The target was a cytochrome c from Pseudomonadota.

Target sequence: MRAGWLSASIALLMPTPVLAGTGDVGRQLYEQRCAICHGADLRGTGPLAHKSNPPTIDLTAPPFRRRLATYPGVIVASVVLRPNGDLIPRVLRENNVHIPPHRWTADDLRAVDAYIRGYLRQHR

Starting nanobody, numbered sequentially along the chain: QVQLQESGGGLVQPGGSLRLSCAASGFTVSTYLTGWFRQAPGKEREFVAASVGLFGVINYADSVKGRFTISTDNAKNTVYLQMNSLNSGDTAVYYCAANRDLIPIPNLLERASYWGQGTQVTVSS

Predicted structure:
Amino acid sequence: MRAGWLSASIALLMPTPVLAGTGDVGRQLYEQRCAICHGADLRGTGPLAHKSNPPTIDLTAPPFRRRLATYPGVIVASVVLRPNGDLIPRVLRENNVHIPPHRWTADDLRAVDAYIRGYLRQHR
Amino acid sequence: QVQLQESGGGLVQPGGSLRLSCAASGFTVSTYLTGWFRQAPGKEREFVAASVGLFGVINYADSVKGRFTISTDNAKNTVYLQMNSLNSGDTAVYYCAANRDLIPIPNLLERASYWGQGTQVTVSS
């Protein structure tokens, strides 16, 4: 069957060049904790995007870019101010997704904020 | 030896103003989740305001929004609560709280690591 050619060979052959500092940490935290809903492309295309309430937003779209410009802390606020700040555990469990708990520090949130902002600058 | 010390409470007439201070020692206040809570006689402690100063994140209870302002002075390592347009419903003991982990604000009442001893605010006619 032709499906065997879709093996994840590329993932094993792509050593990510590790630039020191918060950029790598922010990407890893985003991928581990946000991408399941927001997608690797930040467009709200993750496999669980439609399971959230309110619906998962497209972080690359103009409404969010405007909100980020007028409220620079909005990414951190989205983690800290929501009752399920990190994740929605019920949605994850119902879809057999295991994400270990994370103790958010100021440094971690600075890293995720920088990652998202950096992505948005590169993908106008 | 983290400590929080509130001050600035007192007696004020309706429509008046007070500024509460929460002086912190043993940590840098702007990197913590800090908050103000209040407890009126016979009532449960309730959320008033919270901030993460480093990120400019601020949240208020609906009952104080537009009247109260939370702020941070990093040189003094102090969090303030400016209270304007006070009314009798604001009479309470006000508590400062802090937590190193940036937990969801609704969880701060239950999970804050540090609390001050409180300062009394009384609004009387």

All structures and binding effects described here were predicted by computer, and none was measured.

## Variant 1: I103V

In the binder's CDR3, I103 only grazed target V80. Shortening it to valine underperformed the starting design in silico, so that design remained the incumbent. The variant had no reliable binding pose, which the loss of so faint a contact would not readily explain.

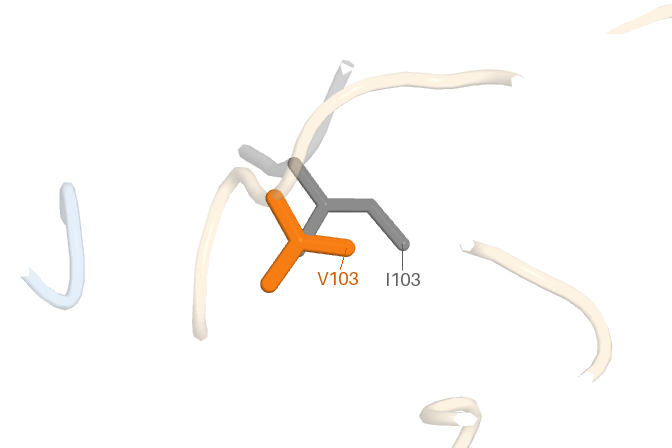
I103V, with no target residue near enough to draw; close-ups show the old side chain in gray, the new in orange and target residues in blue. In every panel, a dashed line is a polar contact in that particular model; a bond that most other predictions lack is treated as absent in the text.

## Variant 2: D101G and L102Y

Binder D101, in CDR3, lay against target R103 and formed a salt bridge with it. Its neighbor L102 made a backbone-to-backbone hydrogen bond with target W104 and packed against T105, A106 and L109. The double mutation underperformed badly in silico and could not be placed on the target with confidence. Glycine cannot form a salt bridge, and tyrosine may have been too bulky, but the two effects could not be separated.

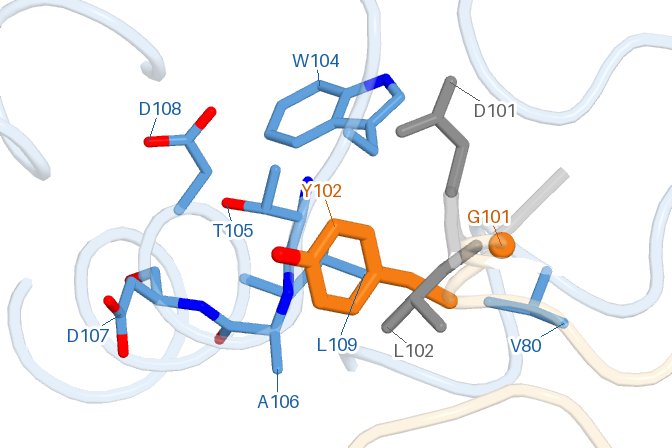
D101G and L102Y, overlaid on the earlier pose, near target V80 and W104 through L109.

## Variant 3: D101E

This mutation lengthened the binder's acidic partner for target R103 by one methylene. It outperformed the starting design in silico and became the incumbent. E101 kept both the packing and the salt bridge, so the kinds of contact did not change. The extra reach probably let the carboxylate meet the arginine at a more comfortable geometry.

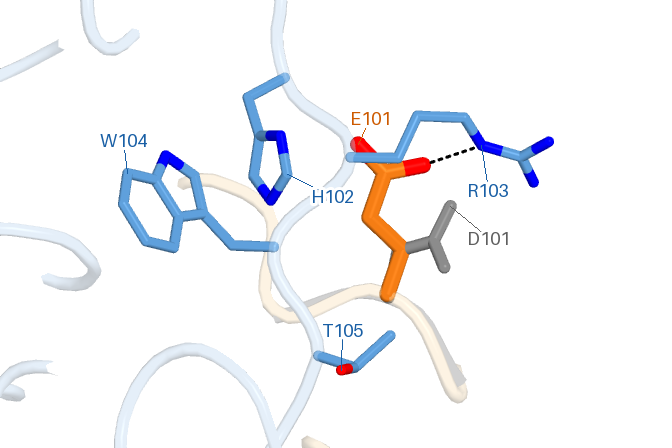
D101E beside target H102, R103, W104 and T105.

## Variant 4: L33Q

Binder L33, in CDR1, had no consistent contact with the target. Glutamine there fell far behind the incumbent in silico, with no dependable pose. Interface contacts offered no explanation, though the leucine may have helped support the binding loops from within the nanobody.

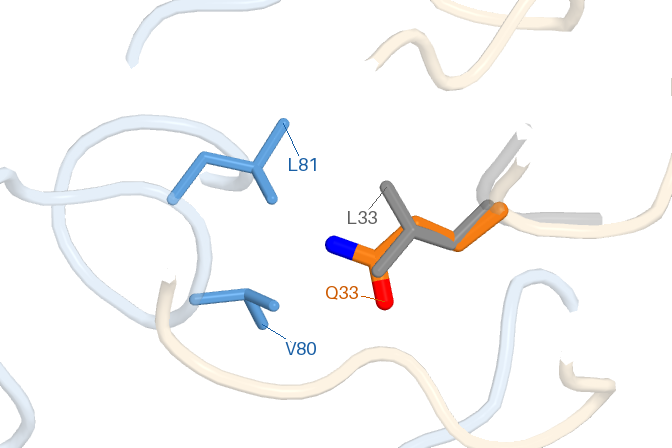
L33Q with target V80 and L81.

## Variant 5: L102D and N107S

Binder L102 sat against target V80, T105, A106 and L109 and hydrogen-bonded to the W104 backbone, while N107, further along CDR3, made no lasting contact. Together the mutations underperformed by a wide margin in silico, and the pose became uncertain. Forcing a charged aspartate against a mostly nonpolar patch was the likelier cause, although N107S was never tested alone.

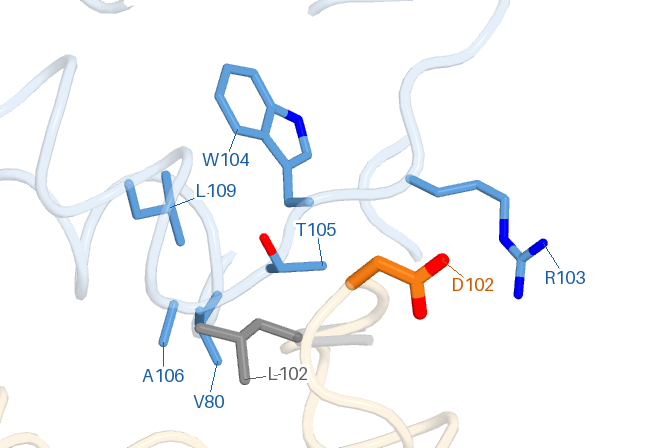
L102D, overlaid on the earlier pose, among target V80, R103, W104, T105, A106 and L109.

## Variant 6: I103V and N107R

Binder I103 brushed target V80, and binder N107 had no regular partner. In silico, this pair outperformed the incumbent, and both mutations were carried forward.

V103 still only brushed V80, and R107 found no stable contact, so the interface did not account for the gain. I103V had underperformed alone, which might suggest that the arginine helped. That earlier test had D101 rather than E101, however, so neither mutation could be given the credit.

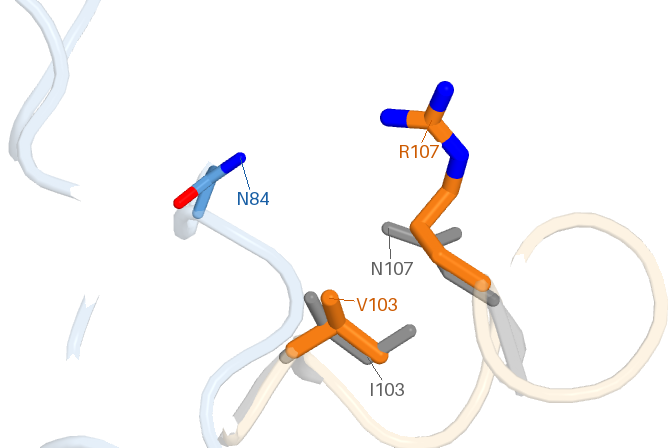
I103V and N107R with target N84.

## Variant 7: E101W

Tryptophan replaced binder E101, which packed against target R103 and paired with its charge. The variant heavily underperformed the incumbent in silico and yielded no trustworthy pose. An indole ring can stack on arginine, but here it apparently could not stand in for the salt bridge.

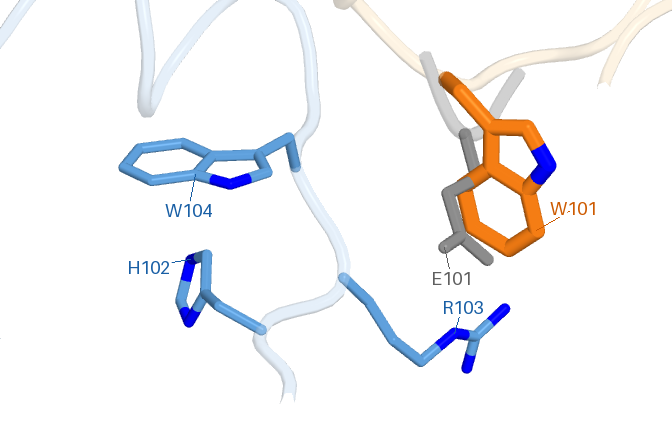
E101W, overlaid on the earlier pose, beside target H102, R103 and W104.

## Variant 8: L102Q

In the incumbent, binder L102 touched target W104, T105, A106 and L109, with its backbone bonded to that of W104. Glutamine underperformed severely in silico, again without a well-defined pose. It is neutral and close to leucine in size, so this single mutation suggested that the site needed a hydrophobic side chain.

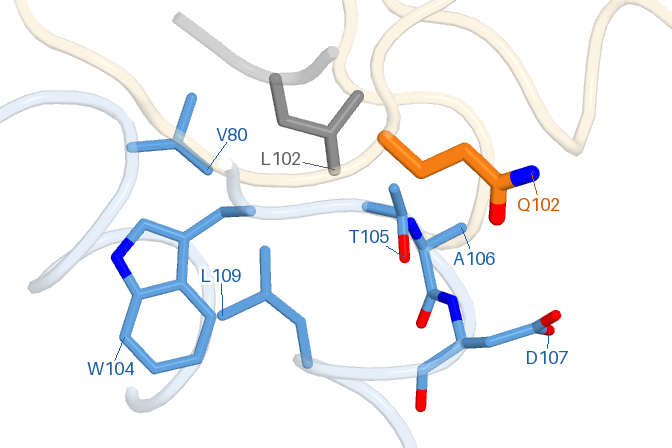
L102Q, overlaid on the earlier pose, near target V80, W104, T105, A106 and L109.

## Variant 9: E101D

Binder E101, still salt-bridged to target R103, was returned to aspartate, now with V103 and R107 in the binder. The reversion underperformed by a large margin in silico. D101 still packed against the arginine and formed the salt bridge, so the contacts alone did not explain the drop. Glutamate had now beaten aspartate in two backgrounds, which suggested that length mattered as well as charge.

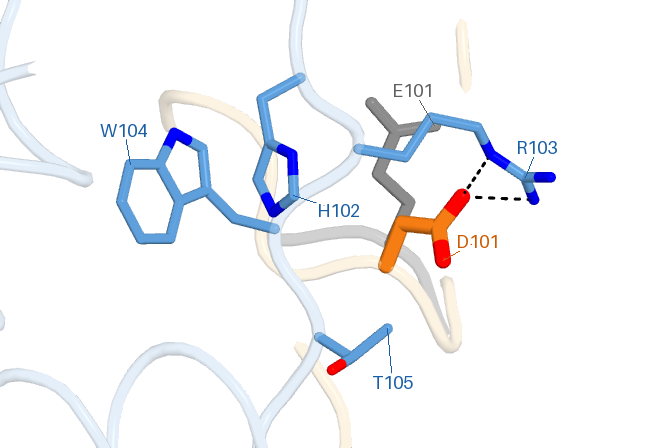
E101D beside target H102, R103, W104 and T105.

## Variant 10: L54E

Binder L54, in CDR2, made only glancing contact with A106 and R110 on a target helix. Glutamate outperformed it in silico, and this variant took over as the incumbent.

E54 formed a salt bridge with target R110, and binder I105 gained packing against target V80. The likely benefit was that a leucine doing little beside a positive charge gave way to a residue that could pair with it.

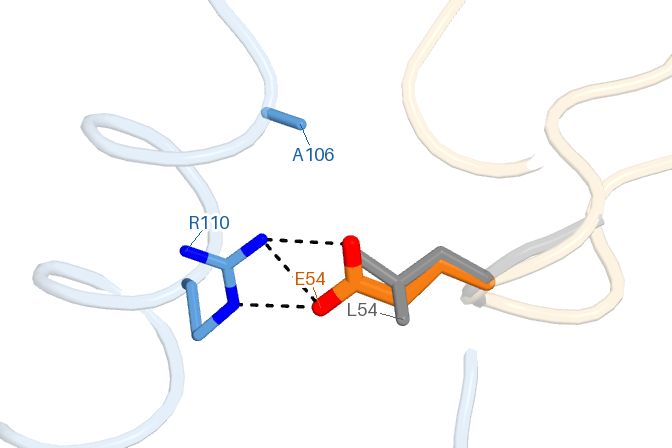
L54E with target A106 and R110.

## Variant 11: E101R and L108F

These CDR3 mutations replaced binder E101, the partner of target R103, and binder L108, which had no persistent target contact. The result was a large underperformance in silico. R101 still lay against target R103, bringing two positive charges together, while F108 found no partner and binder I105 lost its packing on target V80. Repulsion was the most plausible cause, though a contribution from L108F could not be excluded.

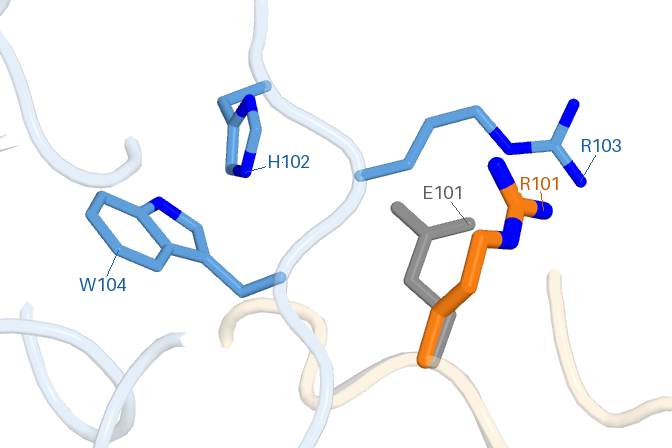
E101R beside target H102, R103 and W104.

## Variant 12: V103A

Binder V103 had just a marginal contact with target V80. Trimmed to alanine, it underperformed in silico, and valine stayed. A103 actually touched more of the target, packing against V79, V80 and W104, so the contacts did not explain the loss. The smaller residue may have let CDR3 settle into a closer but less favorable shape.

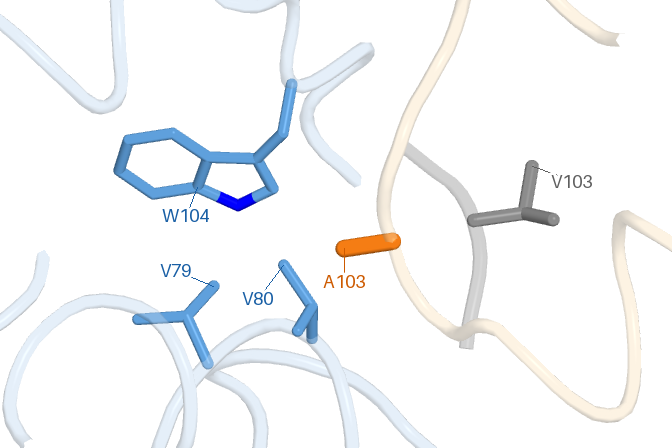
V103A with target V79, V80 and W104.

## Variant 13: E101G

This mutation removed the binder side chain that rested on target R103 and bridged to its charge. In silico, it greatly underperformed the incumbent. G101 made no steady contact, and neighboring binder L102 lost its backbone hydrogen bond to target W104. Glutamate therefore seemed to help hold this stretch of CDR3 in place, although glycine's own flexibility could also have loosened it.

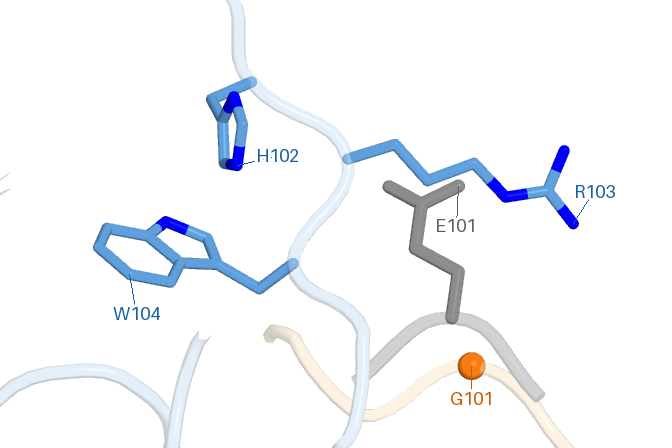
E101G beside target H102, R103 and W104.

## Variant 14: E101N and I105A

Besides E101, with its salt bridge to target R103, this variant changed binder I105. That CDR3 residue packed against target V80 and L81 and made a backbone hydrogen bond with V80. The combination underperformed sharply in silico.

N101 touched R103 without a salt bridge. A105 kept the hydrogen bond and the packing on V80 but no longer reached L81. An ionic and a hydrophobic contact were lost at once, and either or both could have been responsible.

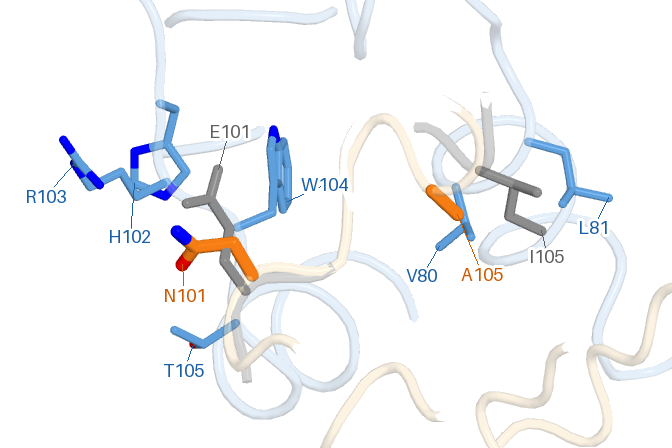
E101N and I105A with target V80, L81 and H102 through T105.

## Variant 15: N59V

Binder N59, in CDR2, packed against target L81. With valine in its place, the design underperformed the incumbent by a long way in silico. V59 scarcely reached L81. Although valine is more hydrophobic, its short, branched shape was probably a poorer fit than asparagine's.

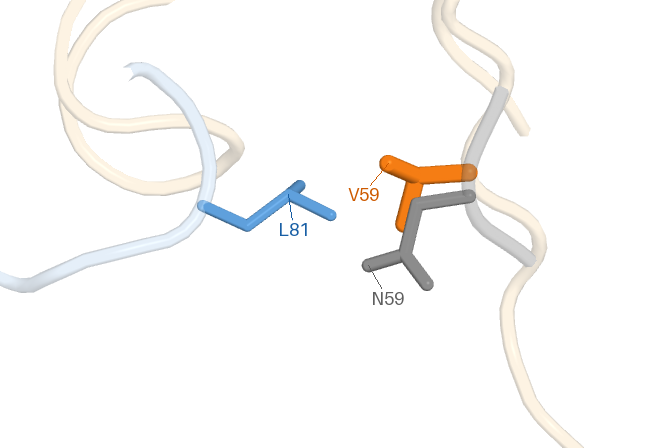
N59V with target L81.

## Variant 16: L102V

A smaller hydrophobic residue replaced binder L102, which covered target W104, T105, A106 and L109 and bonded to the W104 backbone. This too was a major underperformer in silico.

V102 kept the hydrogen bond but packed only against T105 and L109, and binder I105 lost its backbone bond to target V80. New contacts from binder R100 to target T105 and from binder V103 to target W104 did not compensate. The site appeared to need leucine's length and shape as well as its nonpolar character.

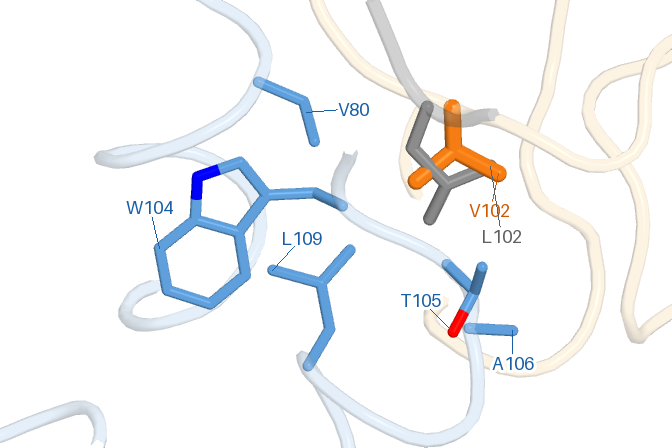
L102V among target V80, W104, T105, A106 and L109.

## Variant 17: P104E

Binder P104, in CDR3, rested against the target loop formed by P83, N84 and G85. The glutamate variant trailed far behind the incumbent in silico. E104 made a backbone hydrogen bond with target V80 and another hydrogen bond to the N84 backbone, and binder V103 gained contact with target W104. Proline's packing was gone, however, and its fit and rigidity were probably worth more than the added bonds.

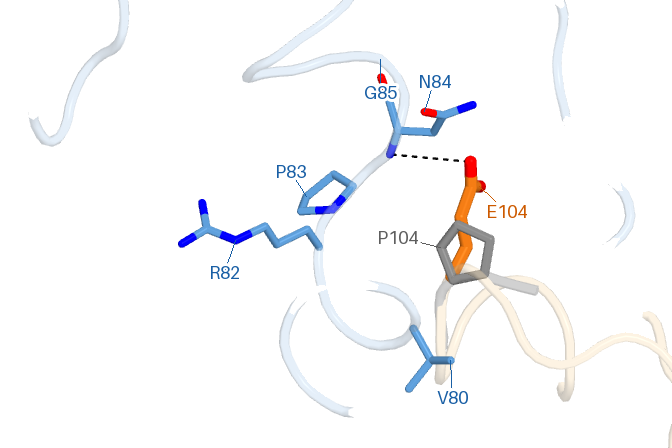
P104E with target V80, R82, P83, N84 and G85.

## Variant 18: R100N and V103Y

Both CDR3 residues lay at the fringe of the interface, binder R100 skimming target W104 and T105 and binder V103 skimming target V80. The pair underperformed drastically in silico. N100 had no consistent contact, Y103 still only grazed V80, and binder L102 lost its packing on target T105. Either mutation might have shifted the loop around L102.

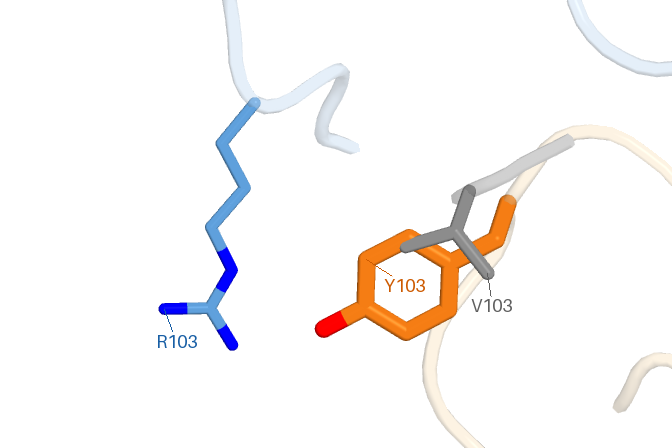
V103Y with target R103.

## What the predictions favor

The best design was variant 10, which carried L54E, D101E, I103V and N107R. It far outperformed the starting nanobody in silico, and its interface was predicted with confidence.

Final sequence: QVQLQESGGGLVQPGGSLRLSCAASGFTVSTYLTGWFRQAPGKEREFVAASVGEFGVINYADSVKGRFTISTDNAKNTVYLQMNSLNSGDTAVYYCAANRELVPIPRLLERASYWGQGTQVTVSS

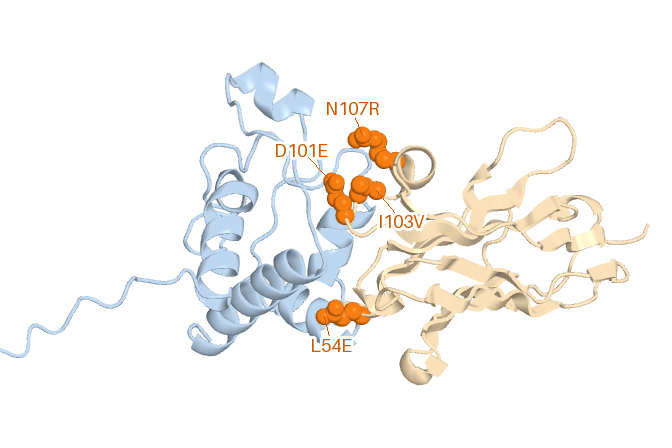
The final complex, with the target in pale blue, the binder in pale orange and the side chains that differ from the start as orange spheres.

The predictions favored a largely hydrophobic interface supported by two salt bridges. Binder F55 covered target V76, A106, L109 and R110, and binder V57 covered V76, A77 and L81, though neither was mutated. Binder position 102 did best with leucine, with every shorter, polar, charged or aromatic alternative appearing in a much poorer variant. Binder I105 packed against target V80 and L81, and both it and L102 anchored CDR3 through backbone hydrogen bonds. At binder positions 104 and 59, proline against the target's P83 to G85 loop and asparagine against L81 each beat the one alternative tried.

For the charges, the predictions favored glutamate at binder position 54, facing target R110, and at 101, facing target R103. Position 101 was demanding enough that even aspartate fell short. Binder R111 remained near the like charge of target R103 and was never tested. Binder V103 and R107 were supported as a pair, for reasons the contacts did not reveal.

The changes to avoid, on this computed evidence, were removing or reversing the charge at binder 101, altering the size or polarity of binder L102, and making binder L33 polar, even though it had no steady target contact. Extra contacts were no guarantee of better predicted binding, as V103A and P104E showed.